Interviewer: The target is a PIN domain-containing protein from Thermococci: MIVIDTSVFIDALFNFNEERNKKAKRFFRLVQDNSIQIFEPDIFKIELIGQLVRRLKHDEAIMLYELITENIEFIETLKLWEISFDIALKTGCRAIDSFYIGTANVRNALLISNDKFQVESARKFGVKAFYLIEEIKDVEKALGG

The starting minibinder is: NEEIERESRYLRQKISILRFALFFLDQKLKRLQASGEPDAPEKIRQTRRDMAAARAEIHRHEARLEANAQQ

Backbone model:
């Protein structure tokens, strides 16, 4: 079971940096090969569509958004509110980071992210998290063995 | 030539998006195949058509990229 930060999806879809793109694509191949369930907070929907419409035509963005979100199990913002507040209080992370960390906490899931400060905050709270750019081999070991 | 290079970058981006869409379509197909729902057979057929269309589009873009590389 995993929670994936939006940054990893964007790195897989768009080649802004060759190393990031390659590692994100390699990661998604691993997720597919092991049939790993993805969990996300509801706020992921808003973050994702906002990032897609900056880079794609409206119709393409909506189509890709629907394909991505159809395969994800979402946790409602209100169910995450108390744990996310506690995470922010204990770590000083941004509000949006607390929802990703909170989702991983309540589902006992791994957090996969290309946002180093989000990963550090997750670890400070006791959530298992990987900074994909530097730790892809550890991610591969944890997910596929 | 700038126009050829610009088109090639665009085509590579389109291929990358289509391959990512195929990843999610494949997961959808696997879920539908494990489901016992009455409408799963129709949804499986549509998902397979969508995957075939995406693969065909990738193939056309790859052929265009190869042609661009040869100028």

Designer: Every structure and effect discussed here is predicted, and none comes from a measurement.

Interviewer: For binding to the target, is the binder's F23Y variant an upgrade or a downgrade?

Designer: Neither; a predicted sideways move. Tyrosine keeps the ring against target Phe28 and Gln32 but loses Val31, and its hydroxyl brings no evident benefit. The starting design remains the parent sequence.

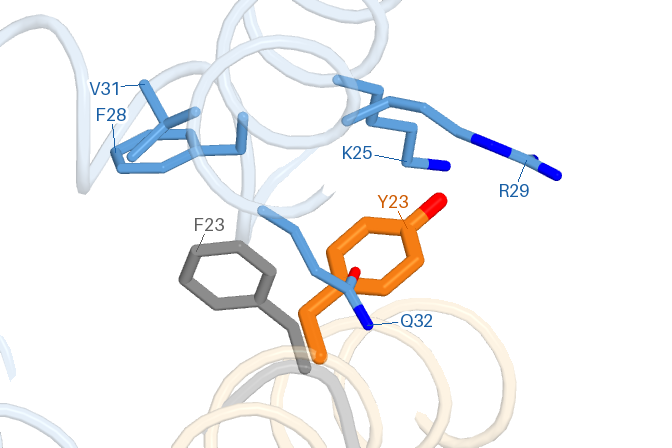
F23Y, with the old side chain gray, the new one orange and target residues, including Phe28, Val31 and Gln32, blue. These views use one predicted model apiece and draw its polar contacts as dashes; the text counts only contacts that most of the models share.

Interviewer: Does F23L with L25Y help or hurt?

Designer: It helps greatly, by prediction. Binder Leu23 trades the ring's packing for a backbone hydrogen bond to target Gln32, while Tyr25 meets target Leu67 as leucine did. Binder Phe24 gains packing with target Phe28 and loses it with Asn71. This variant cannot separate the two mutations, and both enter the parent sequence.

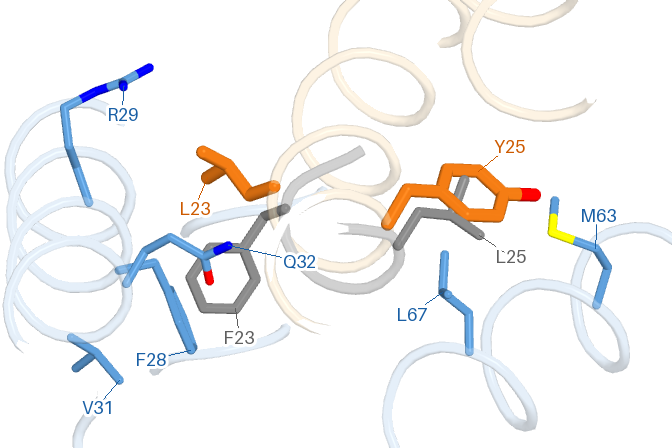
F23L and L25Y near target Phe28, Gln32 and Leu67.

Interviewer: My colleague thinks F24I binds more poorly than the parent sequence. Is that true?

Designer: Yes, the predictions agree. Phenylalanine touches target Phe9, Phe28, Leu67 and Ile68, whereas isoleucine reaches only the last two. The shorter, branched side chain probably cannot span this hydrophobic patch, so Phe24 stays.

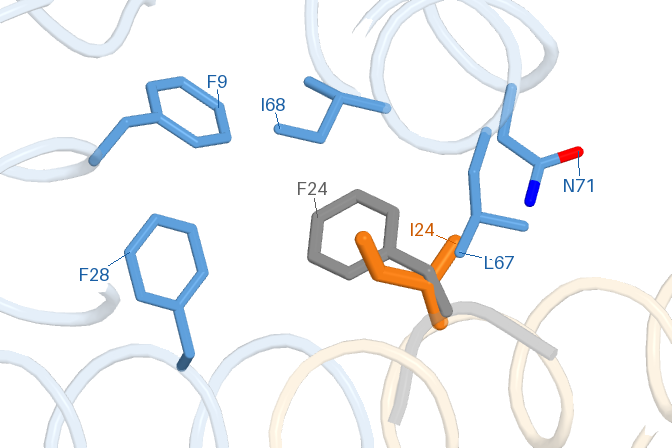
F24I among target Phe9, Phe28, Leu67 and Ile68.

Interviewer: True or false: S16L binds less tightly than the parent sequence.

Designer: False; it is predicted to bind more tightly. Serine offers a hydrogen bond to target Lys25, while leucine nestles against target Leu13, Phe14, Asn15, Asn21 and Lys25. Burying that surface appears to be worth more than the hydrogen bond. Leu16 is carried forward.

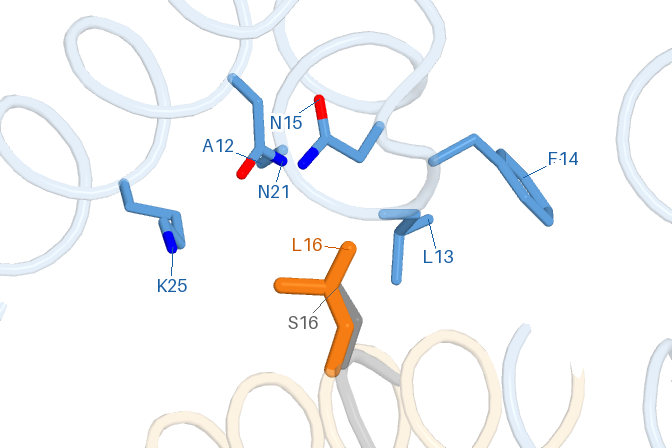
S16L beside target Leu13, Phe14, Asn15, Asn21 and Lys25.

Interviewer: Is L23Y with Q27L an upgrade or a downgrade?

Designer: A large predicted downgrade, so neither is kept. Binder Tyr23 retains target Phe28 and adds Gln32. Binder Leu27 still touches target Asn71 but gives up glutamine's packing and hydrogen bond with Gln32, and the salt bridge from binder Arg31 to target Glu70 disappears. The polar losses may matter, though neither mutation can be blamed alone.

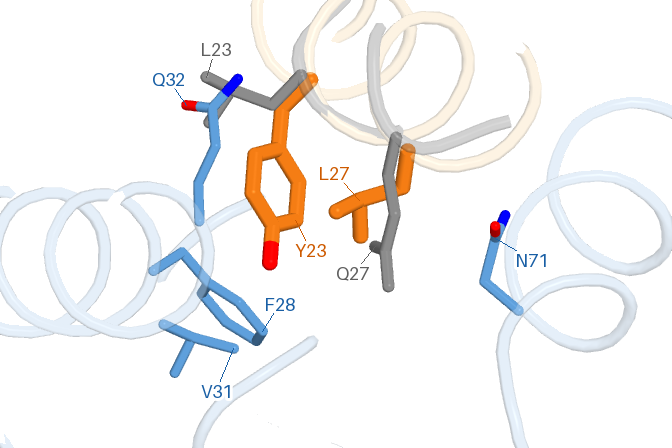
L23Y and Q27L near target Phe28, Gln32 and Asn71.

Interviewer: Does K28Y help or hurt?

Designer: Neither, as modelled. Tyrosine still lies against target Glu70, but lysine's salt bridge gives way to a backbone hydrogen bond with target Asn71. Binder Gln27 also loses its hydrogen bond to target Gln32. Gains and losses may cancel, and Lys28 stays.

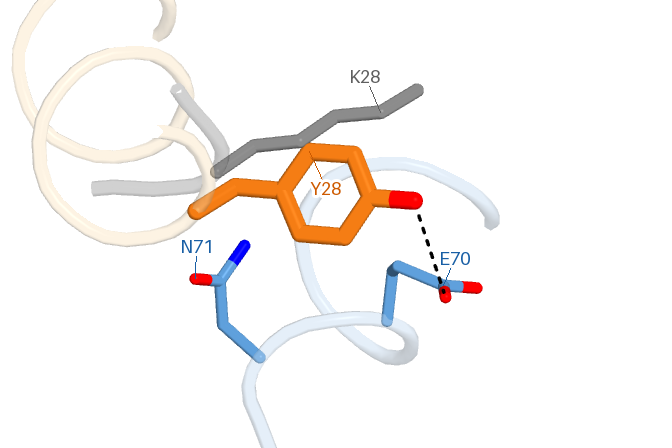
K28Y beside target Glu70 and Asn71.

Interviewer: Is my colleague right that E57A weakens binding?

Designer: No, predicted binding is comparable. This position is on the binder's second helix, where neither glutamate nor alanine makes lasting contact with the target. The parent sequence is unchanged.

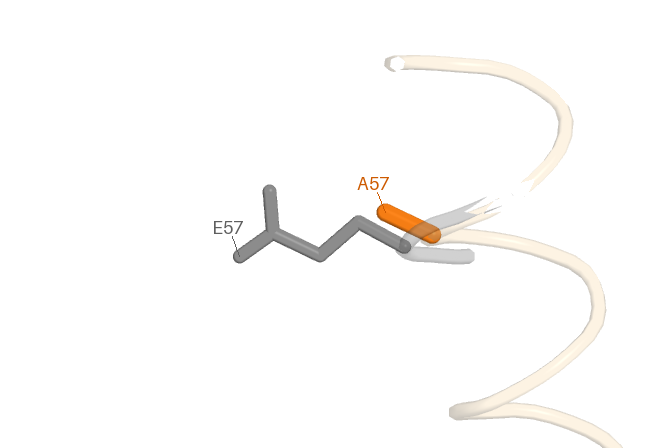
E57A, with no target residue close enough to be drawn.

Interviewer: True or false: Y25W binds less tightly than the parent sequence.

Designer: False; computed binding is roughly equal. Tryptophan keeps the contact with target Leu67 and extends to Met63, but the added surface seems to earn little. Tyr25 remains.

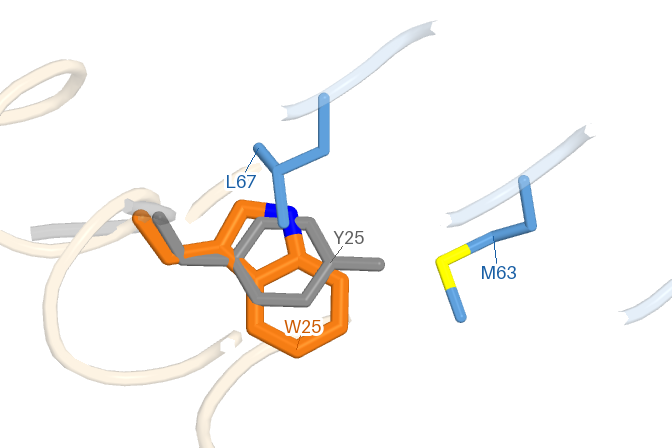
Y25W beside target Met63 and Leu67.

Interviewer: Is F20M an upgrade or a downgrade?

Designer: A steep downgrade in predicted binding. Binder Phe20 sits among target Phe9, Ala12, Leu13, Phe28 and Ile68, and methionine loses Phe9 and Ile68. A slender, flexible chain probably fills this hydrophobic pocket less well than a broad, rigid ring. Phe20 stays.

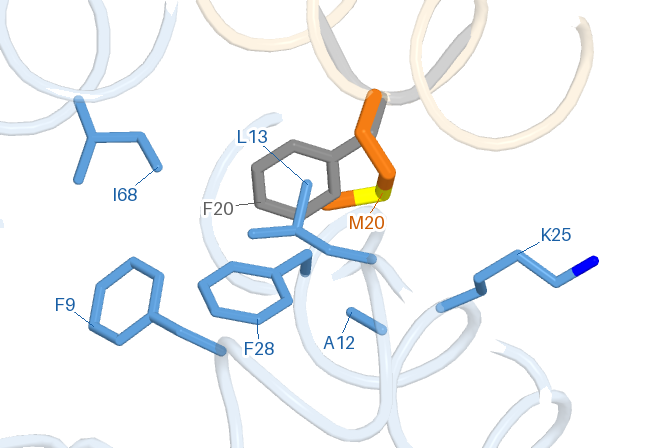
F20M among target Phe9, Ala12, Leu13, Phe28 and Ile68.

Interviewer: Does A21F help or hurt?

Designer: It is predicted to hurt badly. Alanine only grazes target Leu67, and with phenylalanine the binder cannot be placed reliably, so there are no new contacts to read. My inference is that a ring has no room here. Ala21 is retained.

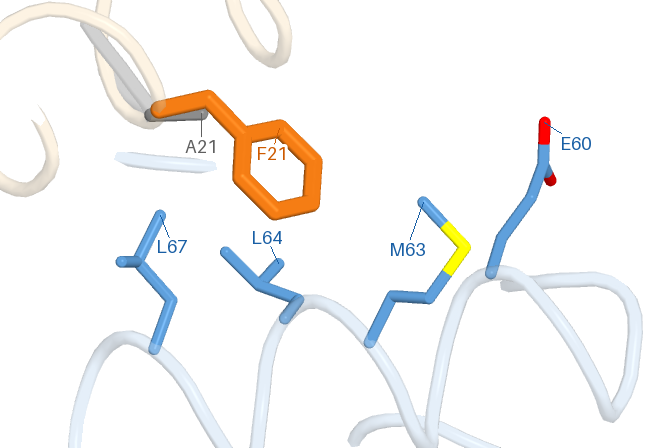
A21F near target Glu60, Met63, Leu64 and Leu67.

Interviewer: My colleague expects Q13M to bind more poorly than the parent sequence. Do you agree?

Designer: Yes, far more poorly in the predictions. Glutamine hydrogen-bonds to the backbone of target Leu13 and rests against Phe14. Methionine cannot donate that bond and contacts target Leu56 instead, while binder Leu16 loses target Leu13, Phe14 and Asn21. Gln13 may hold this end of the helix in position, and it stays.

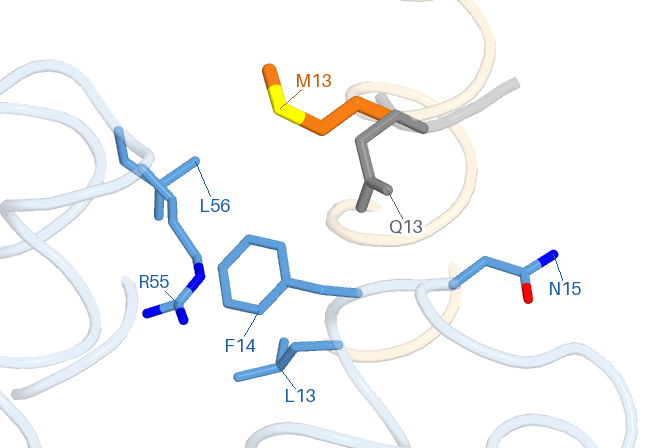
Q13M near target Leu13, Phe14 and Leu56.

Interviewer: True or false: L16S with I17K binds less tightly than the parent sequence.

Designer: True; modelled binding is much weaker. Binder Ser16 replaces leucine's broad packing with hydrogen bonds to target Asn21 and Lys25. Where isoleucine made only glancing contacts, binder Lys17 meets target Phe14 and Leu56 and forms a salt bridge with Glu60. Binder Gln13 shifts from target Leu13 and Phe14 to Asn15. Serine already ranks below leucine at position 16, so lysine's share is unclear. Neither is kept.

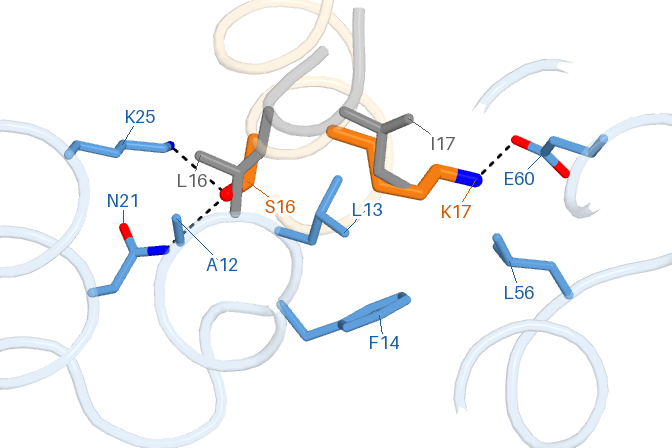
L16S and I17K near target Phe14, Asn21, Lys25, Leu56 and Glu60.

Interviewer: Is F20Q an upgrade or a downgrade?

Designer: A major predicted downgrade, with no dependable bound arrangement. The pocket around target Phe9, Leu13 and Phe28 presumably offers a polar amide little in return for shedding its water. The parent sequence keeps Phe20.

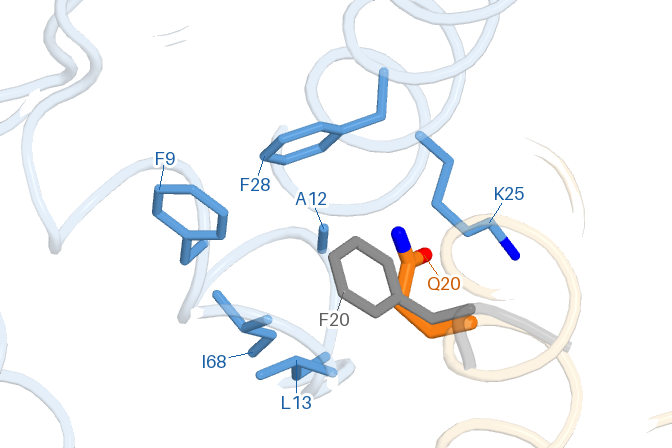
F20Q near target Phe9, Leu13, Phe28 and Ile68.

Interviewer: Does L16Y with F24Y help or hurt?

Designer: It hurts severely in the predictions, and both are dropped. In the parent sequence, Leu16 covers the patch around target Phe14, and binder Phe24 meets target Phe28, Leu67 and Ile68. The variant has no trustworthy placement to compare. Crowding at position 16 or a buried hydroxyl at 24 could be responsible.

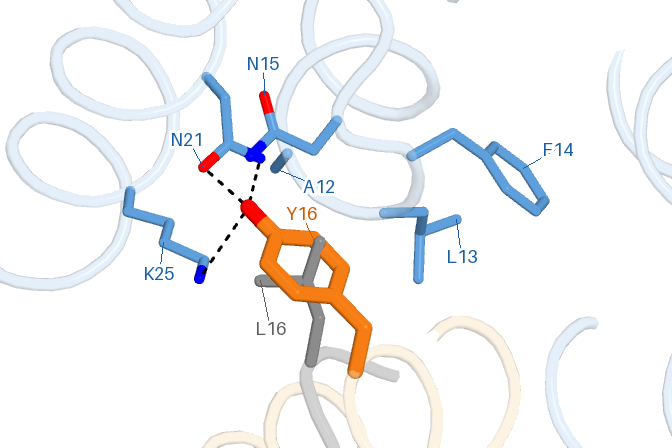
L16Y near target Leu13, Phe14, Asn21 and Lys25.

Interviewer: Is it true, as my colleague thinks, that F24W binds more poorly?

Designer: No, binding is expected to be comparable. Tryptophan keeps target Phe28, Leu67 and Ile68 and also reaches Phe9 and Ile38, but binder Gln27 loses its hydrogen bond to target Gln32. The site seems to accept a larger ring without rewarding it, so Phe24 remains.

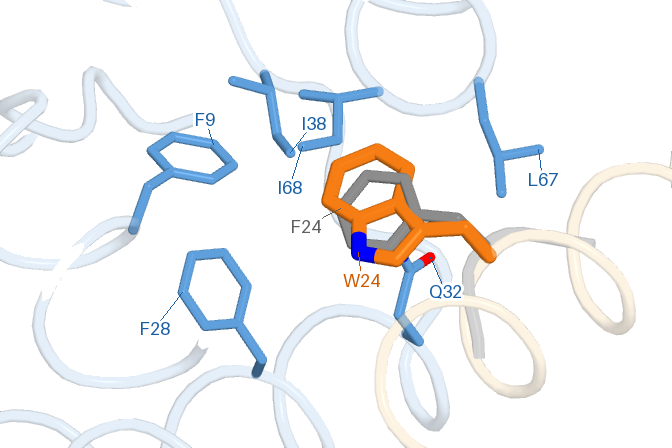
F24W among target Phe9, Phe28, Ile38, Leu67 and Ile68.

Interviewer: True or false: Q27R binds less tightly than the parent sequence.

Designer: False; predicted binding is tighter. Arginine gives up the hydrogen bond to target Gln32 but still lies against Gln32 and Asn71, and it adds packing with target Ile38 and a hydrogen bond to the Ile36 backbone. Its longer reach probably explains the gain, even though binder Arg31 loses its salt bridge to target Glu70. Arg27 joins the parent sequence.

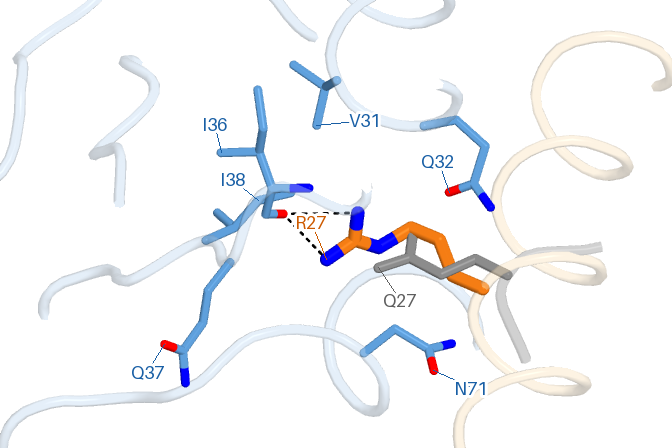
Q27R beside target Gln32, Ile36, Ile38 and Asn71.

Interviewer: Is Y25L an upgrade or a downgrade?

Designer: Neither; computed binding is about level, and Tyr25 stays. Both side chains touch target Leu67, while nearby contacts rearrange, including a restored salt bridge from binder Arg31 to target Glu70. Since undoing L25Y makes little difference, F23L probably supplied most of that pair's gain.

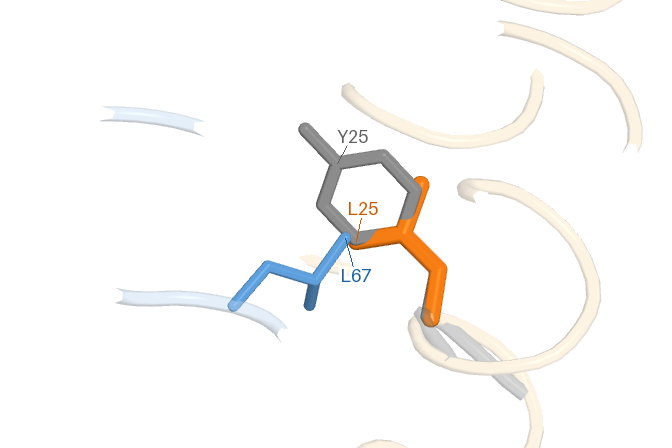
Y25L beside target Leu67.

Interviewer: Does I17V help or hurt?

Designer: Neither, by prediction. Isoleucine leans on target Leu56, while the shorter valine just brushes target Leu13, Leu56 and Leu64. That packing appears to contribute little, and Ile17 remains.

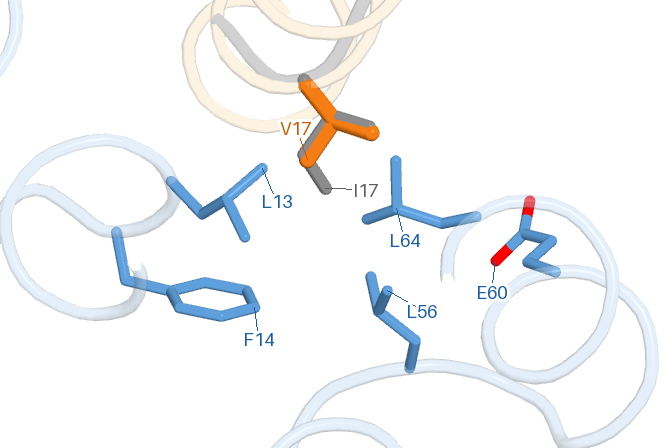
I17V near target Leu13, Leu56 and Leu64.

Interviewer: My colleague suspects L23K with R27G binds more poorly than the parent sequence. Is that so?

Designer: Yes, the predictions support your colleague. Binder Lys23 keeps target Gln32 but leaves Phe28 for Arg29 and a salt bridge with Asp33. Binder Gly27 loses arginine's contacts with target Ile36, Ile38 and Asn71 and scarcely reaches Gln32. Glycine also tends to destabilize helices. Either mutation could contribute, and neither is kept.

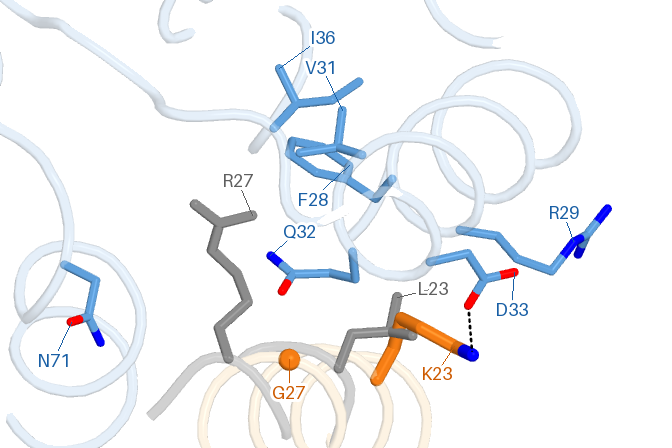
L23K and R27G near target Phe28, Arg29, Gln32, Asp33 and Ile36.

Interviewer: Which design ranks best overall?

Designer: The one carrying S16L, F23L, L25Y and Q27R, which has a confidently modelled interface and is predicted to bind far better than the start: NEEIERESRYLRQKILILRFALLFYDRKLKRLQASGEPDAPEKIRQTRRDMAAARAEIHRHEARLEANAQQ

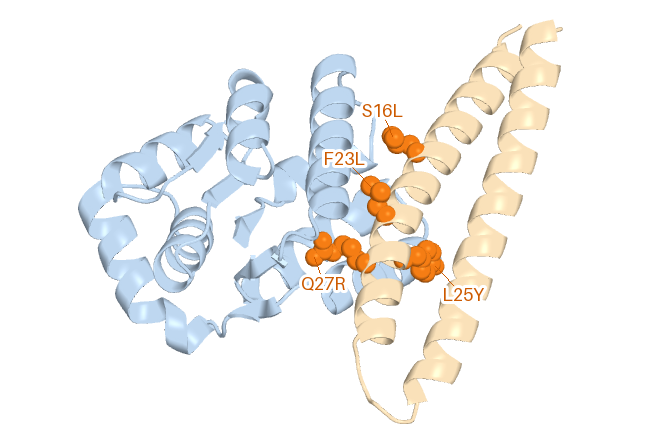
The final complex, with the target pale blue, the binder pale orange and the side chains that differ from the start as orange spheres.

Interviewer: What does this target want from a binder?

Designer: The predictions favor a hydrophobic face on the binder's first helix. Phe20 fills the pocket lined by target Phe9, Leu13, Phe28 and Ile68, with phenylalanine or tryptophan beside it at binder position 24. Leucine suits position 16 and probably 23. On either side, binder Gln13 and Arg27 supply hydrogen bonds to the target's backbone. Binder Lys14 and Lys28 pair with target Glu60 and Glu70, although the latter bridge appears replaceable, and binder positions 17, 25 and 57 tolerate the single mutations tried.

The predictions disfavor replacing the ring at 20 with a flexible or polar chain, shrinking 24, adding bulk at 21 or removing the hydrogen-bonding group at 13. New salt bridges do not rescue the variants that also give up close packing at 16, or at 23 and 27.